# Reading a Helical Binder Against a Head-Tail Adaptor Protein

## The starting interface

The target was the head-tail adaptor protein, or possibly one domain of it; proteins of this family help join the head of a bacteriophage to its tail. The binder was a minibinder of 64 residues. Every structure, and every effect on binding described here, was computed, not measured at the bench.

Target sequence: MINAEIGSMDKKIHILQYVDKEDEYGLTHQEKVDVIGHSIWARMEPFRGKEYYEQFKDKVQETIKVTIRYRKGLNTNMLIYYQGVLYEIQTISDVYMAHVKLEIMCRRLQRGAEDED

Starting binder sequence: PSPEYQRLLKELERMVKSLKKQGKSPSEIEAEFKKFIKKNYEAGVSKKILESLYSAFYDLLWGQ

In silico complex, binder last:
Amino acid sequence: MINAEIGSMDKKIHILQYVDKEDEYGLTHQEKVDVIGHSIWARMEPFRGKEYYEQFKDKVQETIKVTIRYRKGLNTNMLIYYQGVLYEIQTISDVYMAHVKLEIMCRRLQRGAEDED
Amino acid sequence: PSPEYQRLLKELERMVKSLKKQGKSPSEIEAEFKKFIKKNYEAGVSKKILESLYSAFYDLLWGQ
């Protein structure tokens, strides 16, 4: 029997976006803001599609599929945060267009394995 | 990068690491950062340096 429960939503994530702001001193800056305002439950799993691996070998090595309950207002310019790691969103799909769940393909953000500043 | 910026960045990094080690929430860490900005603004640190510290802070806050 295929294990259908592998997909339970047992991980807490934050969804972030960059927002330009100005503070009370006139300092302009960019923040990473929690879009939803709190963590949400998600399923996180390594991408395991054989066809996808063969077509995008190097790119697929760090691809993660994140599944959450359906919600509006998400886009691919946002980031996923989980346990100290940021992921850039590659695609967002409404499963069967049913407005029940979103599948988000994301990749670990490559900003700073090396501190390049 | 100026020596003043590098010094302040190191202070910021230590602050964020310490607060994370203490288990502080992102919002609690952000509150301490706002105090850090206020202190340095009142001490006359340039706008350009302070704006760079904002960028660095949010990378530290939502990073490893």
């Amino acid at each position: 029997m295929i294990n259908a429960e592998i997909g339970s939503m047992d991980k807490k994530i934050h969804i972030l976006q960059y927002v330009d702001k100005e503070d009370e001193y006139g300092l302009t800056h960019q923040e990473k803001v929690d879009v939803i305002g709190h963590s949400i439950w998600a399923r996180m799993e390594p991408f395991r599609g054989k066809e996808y691996y063969e077509q995008f070998k190097d790119k697929v090595q760090e691809t993660i599929k994140v599944t959450i309950r359906y919600r509006k207002g998400l886009n691919t310019n946002m980031l996923i945060y989980y346990q100290g790691v940021l992921y850039e969103i590659q695609t967002i799909s409404d499963v069967y267009m049913a407005h029940v769940k979103l599948e988000i393909m994301c990749r670990r953000l490559q900003r700073g394995a090396e501190d390049e500043d | 990068p100026s020596p003043e910026y590098q010094r302040l960045l190191k202070e910021l990094e230590r602050m964020v690491k310490s607060l994370k080690k203490q288990g502080k929430s992102p919002s609690e860490i952000e509150a301490e950062f706002k105090k850090f900005i206020k202190k340095n603004y009142e001490a006359g640190v340039s706008k350009k340096i302070l704006e760079s510290l904002y960028s660095a802070f949010y990378d530290l806050l939502w990073g490893q």

The starting design laid its second and third helices across target strands and the loop around Tyr25. On binder helix 2, Ile37, Lys38 and Tyr41 packed against target Tyr25, while Lys34 formed a salt bridge with target Glu31. Binder Glu30 sat near that same Glu31, two like charges side by side.

On binder helix 3, Lys47 and Leu50 packed on target Leu27, Glu51 bonded to Thr28, and Tyr54 reached Asp23, Leu27 and His29. Farther along, Tyr58 packed on Glu31 and Asp59 formed a salt bridge with Lys32. Binder Trp62, in the tail after the helix, covered His14, Leu16, Lys32 and Tyr81. Each design below was compared with the parent sequence, meaning the best design up to that point.

## Helix 3 at Leu27 and Thr28

The first design carried one mutation, Glu51Arg, on binder helix 3. It outperformed the parent sequence in silico by a plain margin and became the new parent. Glu51 had packed on target Leu27 and Thr28 and hydrogen-bonded to Thr28 through both its backbone and its side chain. Arg51 kept only the bond to the Thr28 backbone, so the contact count does not explain the gain. The reversed charge may suit a target surface with Asp23 and Glu24 close by in sequence.

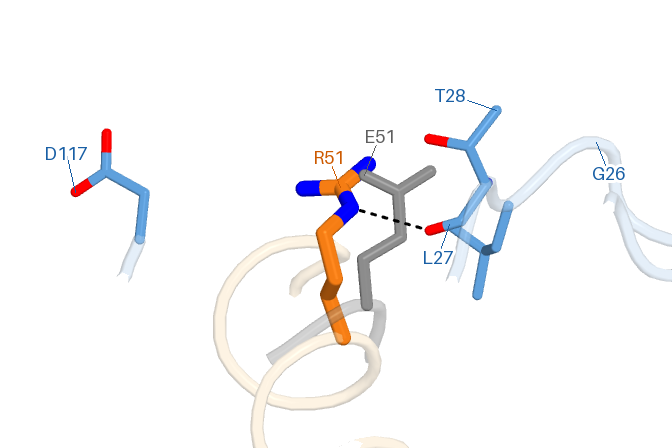
Close-up of Glu51Arg near target Gly26, Leu27, Thr28 and Asp117, with the old side chain gray, the new one orange and the target blue. Only one of the repeated predictions is pictured each time, with dashes for its possible hydrogen bonds; the text counts only contacts that most of the models share.

The next design combined Leu50Val/Gln64Ser, one mutation on helix 3 and one at the end of the tail. It was superior by the score, and both mutations were kept in the new parent. Val50 still packed on target Leu27, as Leu50 had. Ser64 formed a backbone-to-backbone hydrogen bond with Gly84, where Gln64 had made only slight contact. Binder Tyr41 also gained a hydrogen bond to Asp23 and packing on Asp23 and Leu27. The smaller Val50 may have eased the fit, but the two mutations were not separated.

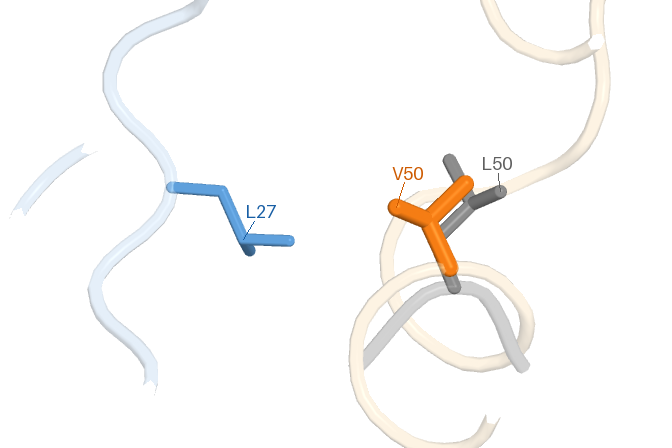
Close-up of Leu50Val beside target Leu27.

## The end of helix 3 at Glu31 and Lys32

Arg51Leu/Tyr58Arg/Asp59Tyr changed three positions along helix 3. This design underperformed the parent sequence in silico by a wide margin, and the parent stood. Arg51 had bonded to the Thr28 backbone, Tyr58 had hydrogen-bonded to target Glu31 and packed on Glu31 and Lys32, and Asp59 had paired with Lys32. The new complex was not modelled with confidence, so its contacts cannot be read. One likely problem was charge: the triple change removed an acid facing Lys32 and added a base nearby.

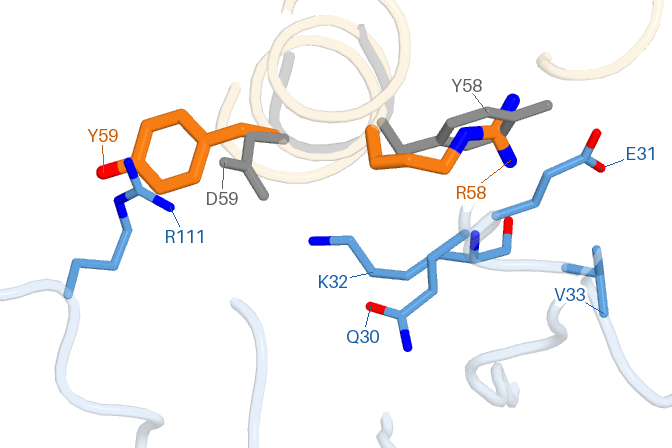
Close-up of Tyr58Arg and Asp59Tyr, laid onto the earlier design's pose, near target Gln30, Glu31, Lys32, Val33 and Arg111.

Tyr58Gly/Trp62Tyr trimmed the same helix end and the tail. It was far inferior by the score and was dropped. Gly58 kept only a faint contact with Lys32. Tyr62 still packed on target Leu16 and Tyr81, but lost His14, Lys32 and the hydrogen bond to the Lys32 backbone. The loss of aromatic surface probably hurt, though the shares of the two mutations are unknown.

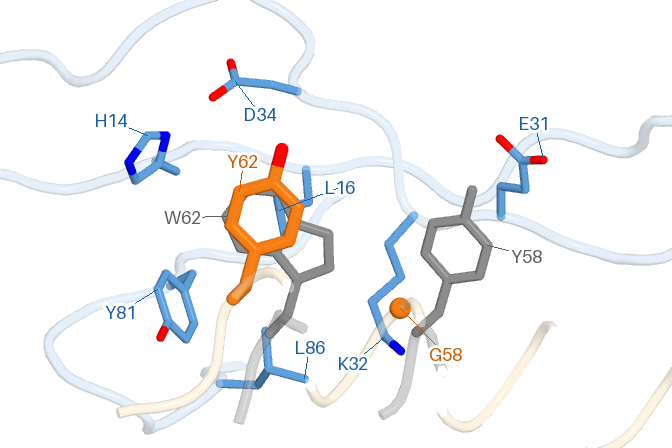
Close-up of Trp62Tyr and Tyr58Gly near target His14, Leu16, Glu31, Lys32, Asp34, Tyr81 and Leu86.

## Helix 2 at Tyr25 and the tail at Tyr81

Glu30Asp/Ile37Phe/Tyr41Ser altered three positions on helix 2. The design fell far below the parent sequence in silico, and none of the three was retained. In the parent, Glu30 lay near Glu31, Ile37 had no lasting target contact, and Tyr41 bonded to Asp23 while packing on Asp23, Tyr25 and Leu27. The model gave no reliable placement for the replacements. Serine is polar but small and has no ring, so it probably could not replace the packing of Tyr41.

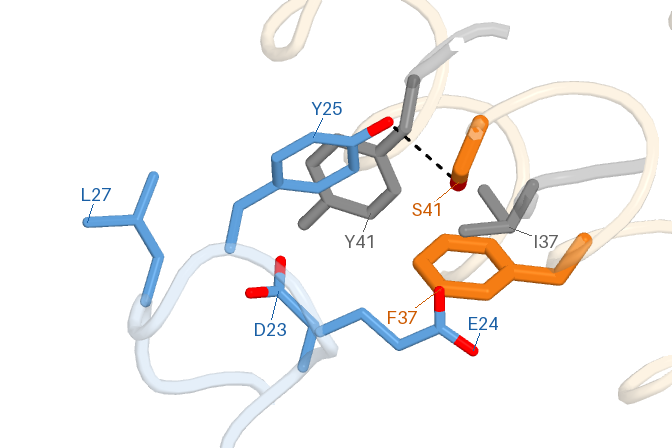
Close-up of Tyr41Ser and Ile37Phe near target Asp23, Glu24, Tyr25 and Leu27.

Lys47Leu/Tyr58Glu/Trp62Met spanned helix 3 and the tail. By the score it was inferior by a large margin, leaving the parent unchanged. Lys47 had packed on Leu27 and hydrogen-bonded to the Tyr25 backbone; Tyr58 and Trp62 had held the Glu31, Lys32 and Tyr81 region. No dependable new contacts were modelled. Glu58 would bring a negative charge toward target Glu31, a plausible part of the trouble.

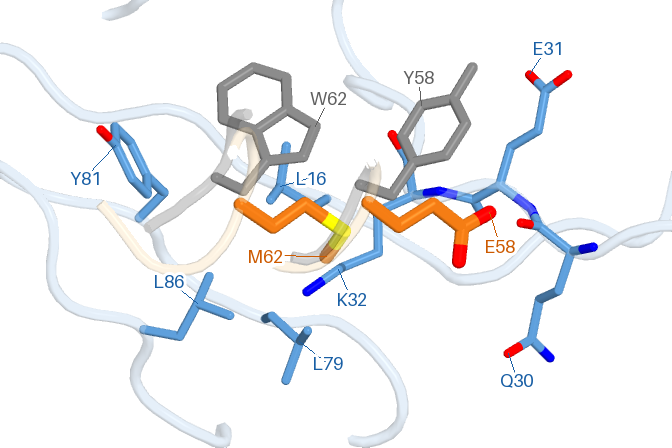
Close-up of Trp62Met and Tyr58Glu, laid onto the earlier design's pose, near target Leu16, Gln30, Glu31, Lys32, Leu79, Tyr81 and Leu86.

Tyr41Glu/Leu61Phe paired a helix 2 mutation with one near the end of helix 3. It greatly underperformed the parent in silico and was set aside. Leu61 had only grazed target Tyr81, whereas Tyr41 had made several contacts. The new pose was again uncertain. Glu41 would lose the aromatic ring and put a negative charge near target Asp23, which probably counted against it.

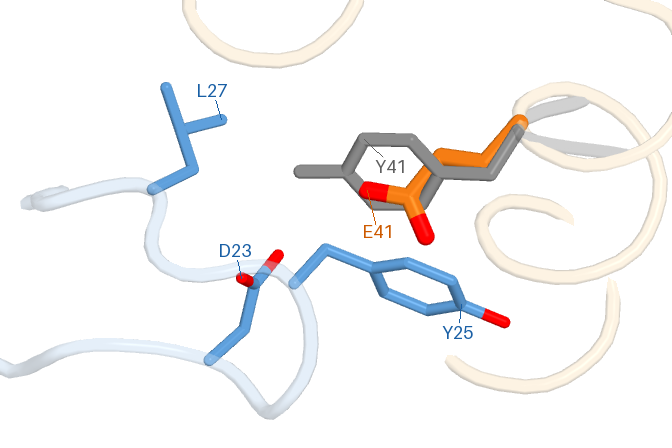
Close-up of Tyr41Glu, laid onto the earlier design's pose, near target Asp23, Tyr25 and Leu27.

Glu30Leu/Leu61Phe came next. This design, too, was far inferior to the parent sequence by the score, so the parent remained in place. Neither Leu30 nor Phe61 held a lasting target contact, although the backbone of binder Trp62 gained a hydrogen bond to Tyr81. Glu30 had been close to the like-charged Glu31, so its removal might have been expected to help. The contacts do not explain the size of the drop.

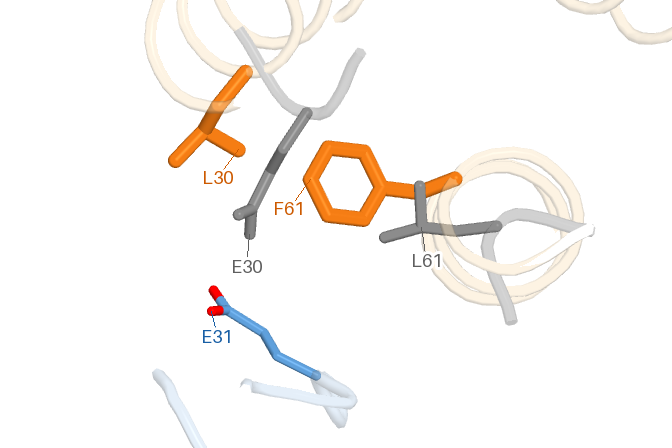
Close-up of Glu30Leu and Leu61Phe, with target Glu31 drawn.

## Tyr54 between Asp23 and His29

Ile37Gln/Tyr54His/Tyr58Gln made three residues more polar or less bulky. The outcome was a large loss in silico against the parent sequence, which was kept. His54 bonded to His29 and packed on His29 and Glu31, but gave up Asp23 and Leu27. Gln58 packed on Glu31 and bonded to the Lys32 backbone, but lost its hydrogen bond to Glu31. Arg51 also lost its bond to the Thr28 backbone. Less aromatic packing may have contributed, with no single mutation to blame.

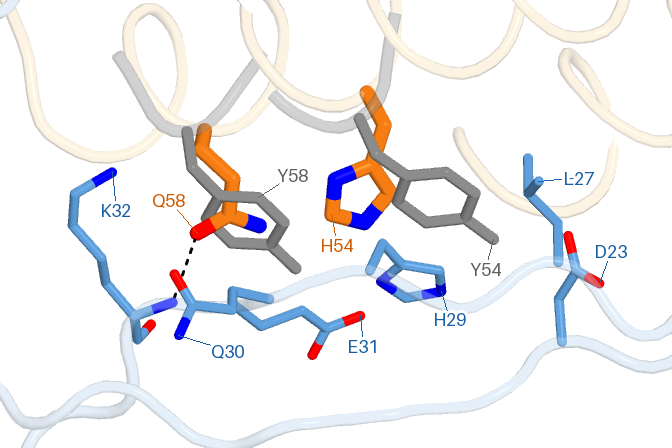
Close-up of Tyr54His and Tyr58Gln near target Asp23, Leu27, His29, Gln30, Glu31 and Lys32.

Tyr54Trp was tested alone, and it was far inferior by the score, so Tyr54 stayed. Tyr54 had hydrogen-bonded to target Asp23 and packed on Asp23, Leu27 and His29. Trp54 packed on His29 and Glu31 only. Here the drop belongs to one mutation: a larger aromatic ring did not make up for the lost contacts, perhaps because its bulk did not fit the same place.

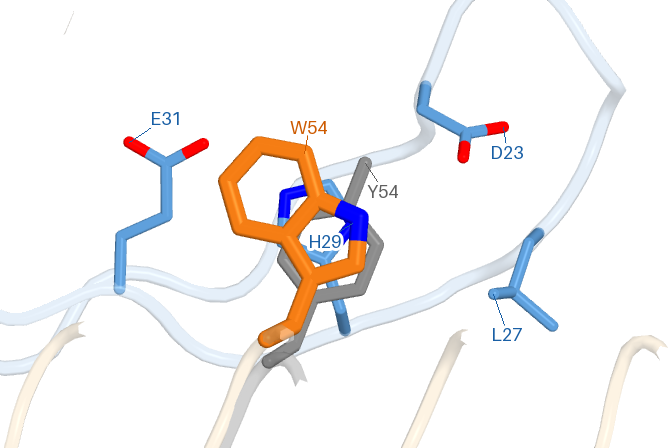
Close-up of Tyr54Trp near target Asp23, Leu27, His29 and Glu31.

## Helix 2 at Tyr25 and its neighbors

Lys38Glu/Val50Leu changed one position on each contacting helix. It underperformed the parent in silico, plainly but less severely than the designs just described, and was not adopted. Glu38 packed on target Tyr25 more firmly than Lys38 had, and Leu50 still packed on Leu27. Yet Tyr41 lost its hydrogen bond to Asp23 and its packing on Asp23 and Leu27. Those are the contacts that had appeared alongside Leu50Val, which hints that the size of residue 50 matters, but Lys38Glu may have contributed.

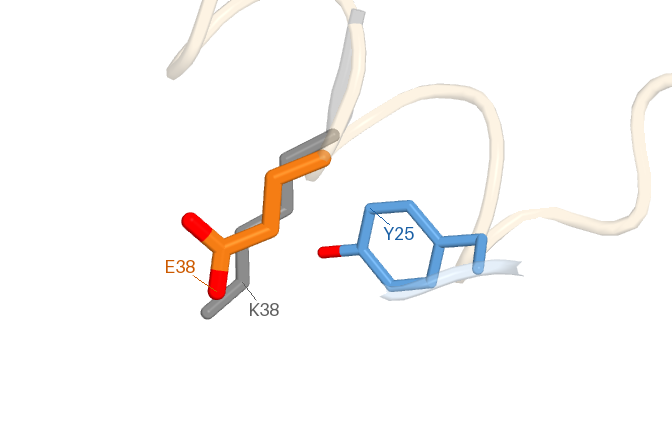
Close-up of Lys38Glu beside target Tyr25.

Lys20Ile/Glu30Ala/Asp59Val removed three charges. The design was inferior by a wide margin on the score, and the parent sequence persisted. Lys20, on helix 1, had no lasting target contact before or after. Ala30 and Val59 made none either, and the salt bridge from Asp59 to target Lys32 was gone. An uncharged, nonpolar valine could not replace that pairing, a likely but not isolated cause.

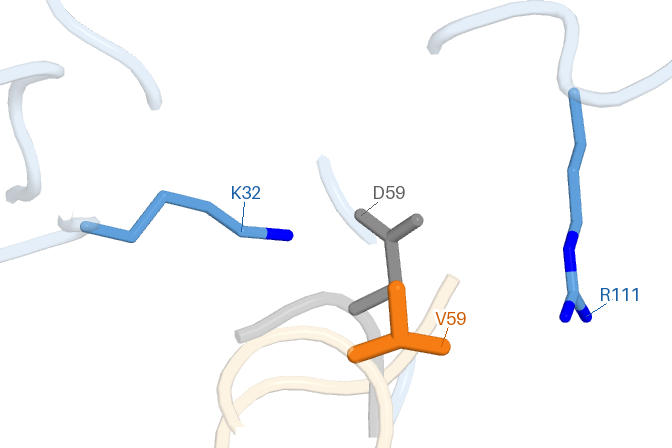
Close-up of Asp59Val near target Lys32 and Arg111.

Glu30Asp/Tyr41His/Asp59Asn kept some polar character at each position. It outperformed the parent sequence in silico, and all three mutations entered the new parent. Asp30 remained close to target Glu31. His41 still bonded to Asp23 and packed on Tyr25 and Leu27, while Asn59 exchanged the salt bridge for a hydrogen bond to Lys32. Elsewhere, Lys38 packed on Tyr25, and Glu42 both bonded to and packed on it. Histidine, being aromatic and polar, may have preserved what mattered at position 41, though the gain belongs to the trio.

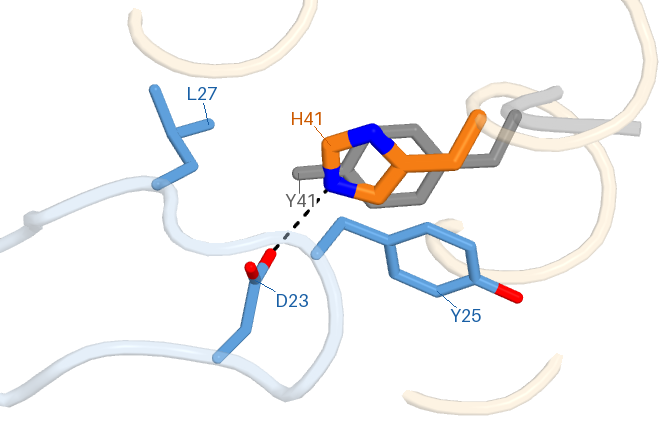
Close-up of Tyr41His near target Asp23, Tyr25 and Leu27.

## Tyr58 at Glu31, with Tyr54 and Glu42

Tyr58Phe was a single mutation that removed only a hydroxyl group. The design was nonetheless far inferior to the parent by the score, and Tyr58 was retained. Tyr58 had hydrogen-bonded to target Glu31 and packed on Glu31 and Lys32. The replacement's pose was not modelled reliably. Phenylalanine keeps the ring but cannot make the hydrogen bond, so that bond was probably important.

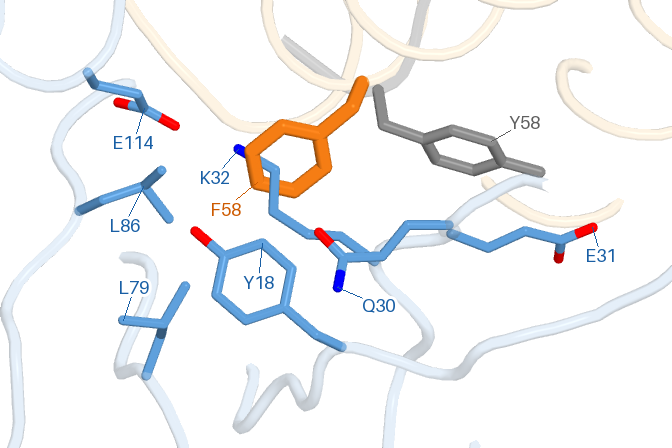
Close-up of Tyr58Phe, laid onto the earlier design's pose, near target Tyr18, Gln30, Glu31, Lys32, Leu79, Leu86 and Glu114.

Asp30Asn/Tyr54Leu changed helix 2 and helix 3 together. It trailed the parent sequence by a large margin in silico and was discarded. Tyr54 had bonded to Asp23 and packed on Asp23, Leu27 and His29; no trustworthy contacts were modelled for Leu54 or Asn30. Leucine has neither a ring nor a polar group, which probably cost the Asp23 contact.

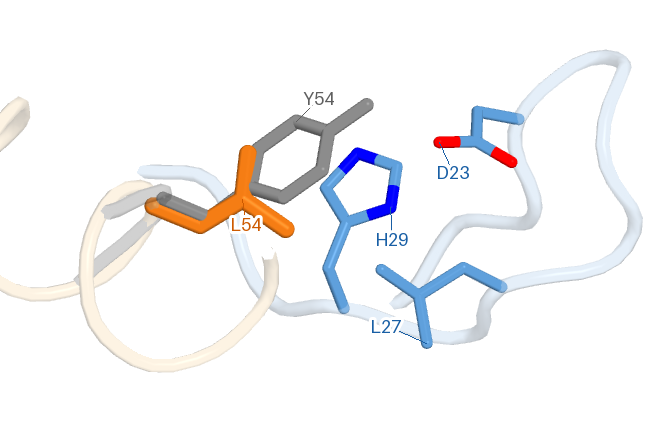
Close-up of Tyr54Leu, laid onto the earlier design's pose, near target Asp23, Leu27 and His29.

Glu42Asp/Tyr58Met shortened an acid on helix 2 and replaced the tyrosine on helix 3. By the score this design was far inferior, and neither mutation was accepted. Glu42 had bonded to and packed on target Tyr25, and Tyr58 had held Glu31 and Lys32. The new pose was uncertain. Methionine cannot supply the hydroxyl of Tyr58, a probable factor, while the effect of Glu42Asp remains unresolved.

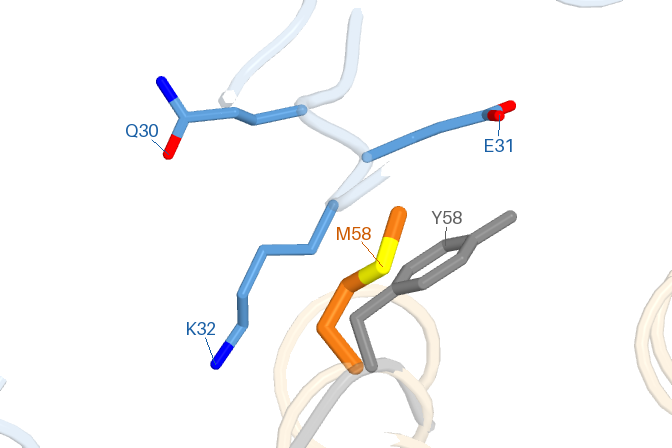
Close-up of Tyr58Met, laid onto the earlier design's pose, near target Gln30, Glu31 and Lys32.

## What this target wants from a binder

The best design was the parent sequence left standing, which combined Glu30Asp/Tyr41His/Leu50Val/Glu51Arg/Asp59Asn/Gln64Ser. It far outperformed the starting design in silico.

Final binder sequence: PSPEYQRLLKELERMVKSLKKQGKSPSEIDAEFKKFIKKNHEAGVSKKIVRSLYSAFYNLLWGS

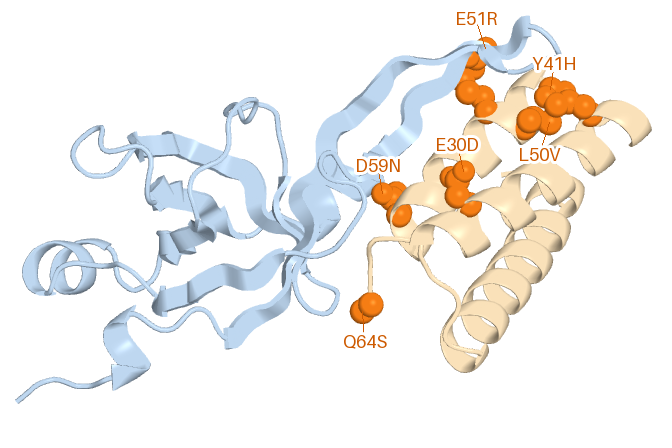
The whole final complex, with the target pale blue, the binder pale orange and the side chains that differ from the start shown as orange spheres.

The predictions favor a binder that holds the target strand from Asp23 to Lys32 with polar aromatic residues. Positions 54 and 58 carry the clearest lessons. Both favor tyrosine, which can pack and hydrogen-bond at once: Trp54 and Phe58 each failed alone, and every other replacement tried there failed in combination. Position 41 tolerates tyrosine or histidine beside Asp23, Tyr25 and Leu27, while serine and glutamate appeared only in losing designs.

At position 59, a polar partner for Lys32 is favored. Aspartate and asparagine both served, whereas tyrosine and valine came with large losses. Tryptophan is the safest choice at position 62, since tyrosine and methionine both accompanied failures. Arginine is favored over glutamate at position 51, a comparison made in isolation. Valine at position 50 and serine at position 64 arrived together, so their separate value is uncertain.

Other positions call for caution. An acid at position 30 appeared in every parent, despite its closeness to Glu31, and its uncharged replacements all lost, though never alone. Lys38 and Glu42 both engage Tyr25 in the final model, and the mutations tried there also lost in company. Overall, the predictions advise against adding negative charge near Asp23 or Glu31, removing the polar partner of Lys32, or trading tyrosine for a side chain that only packs.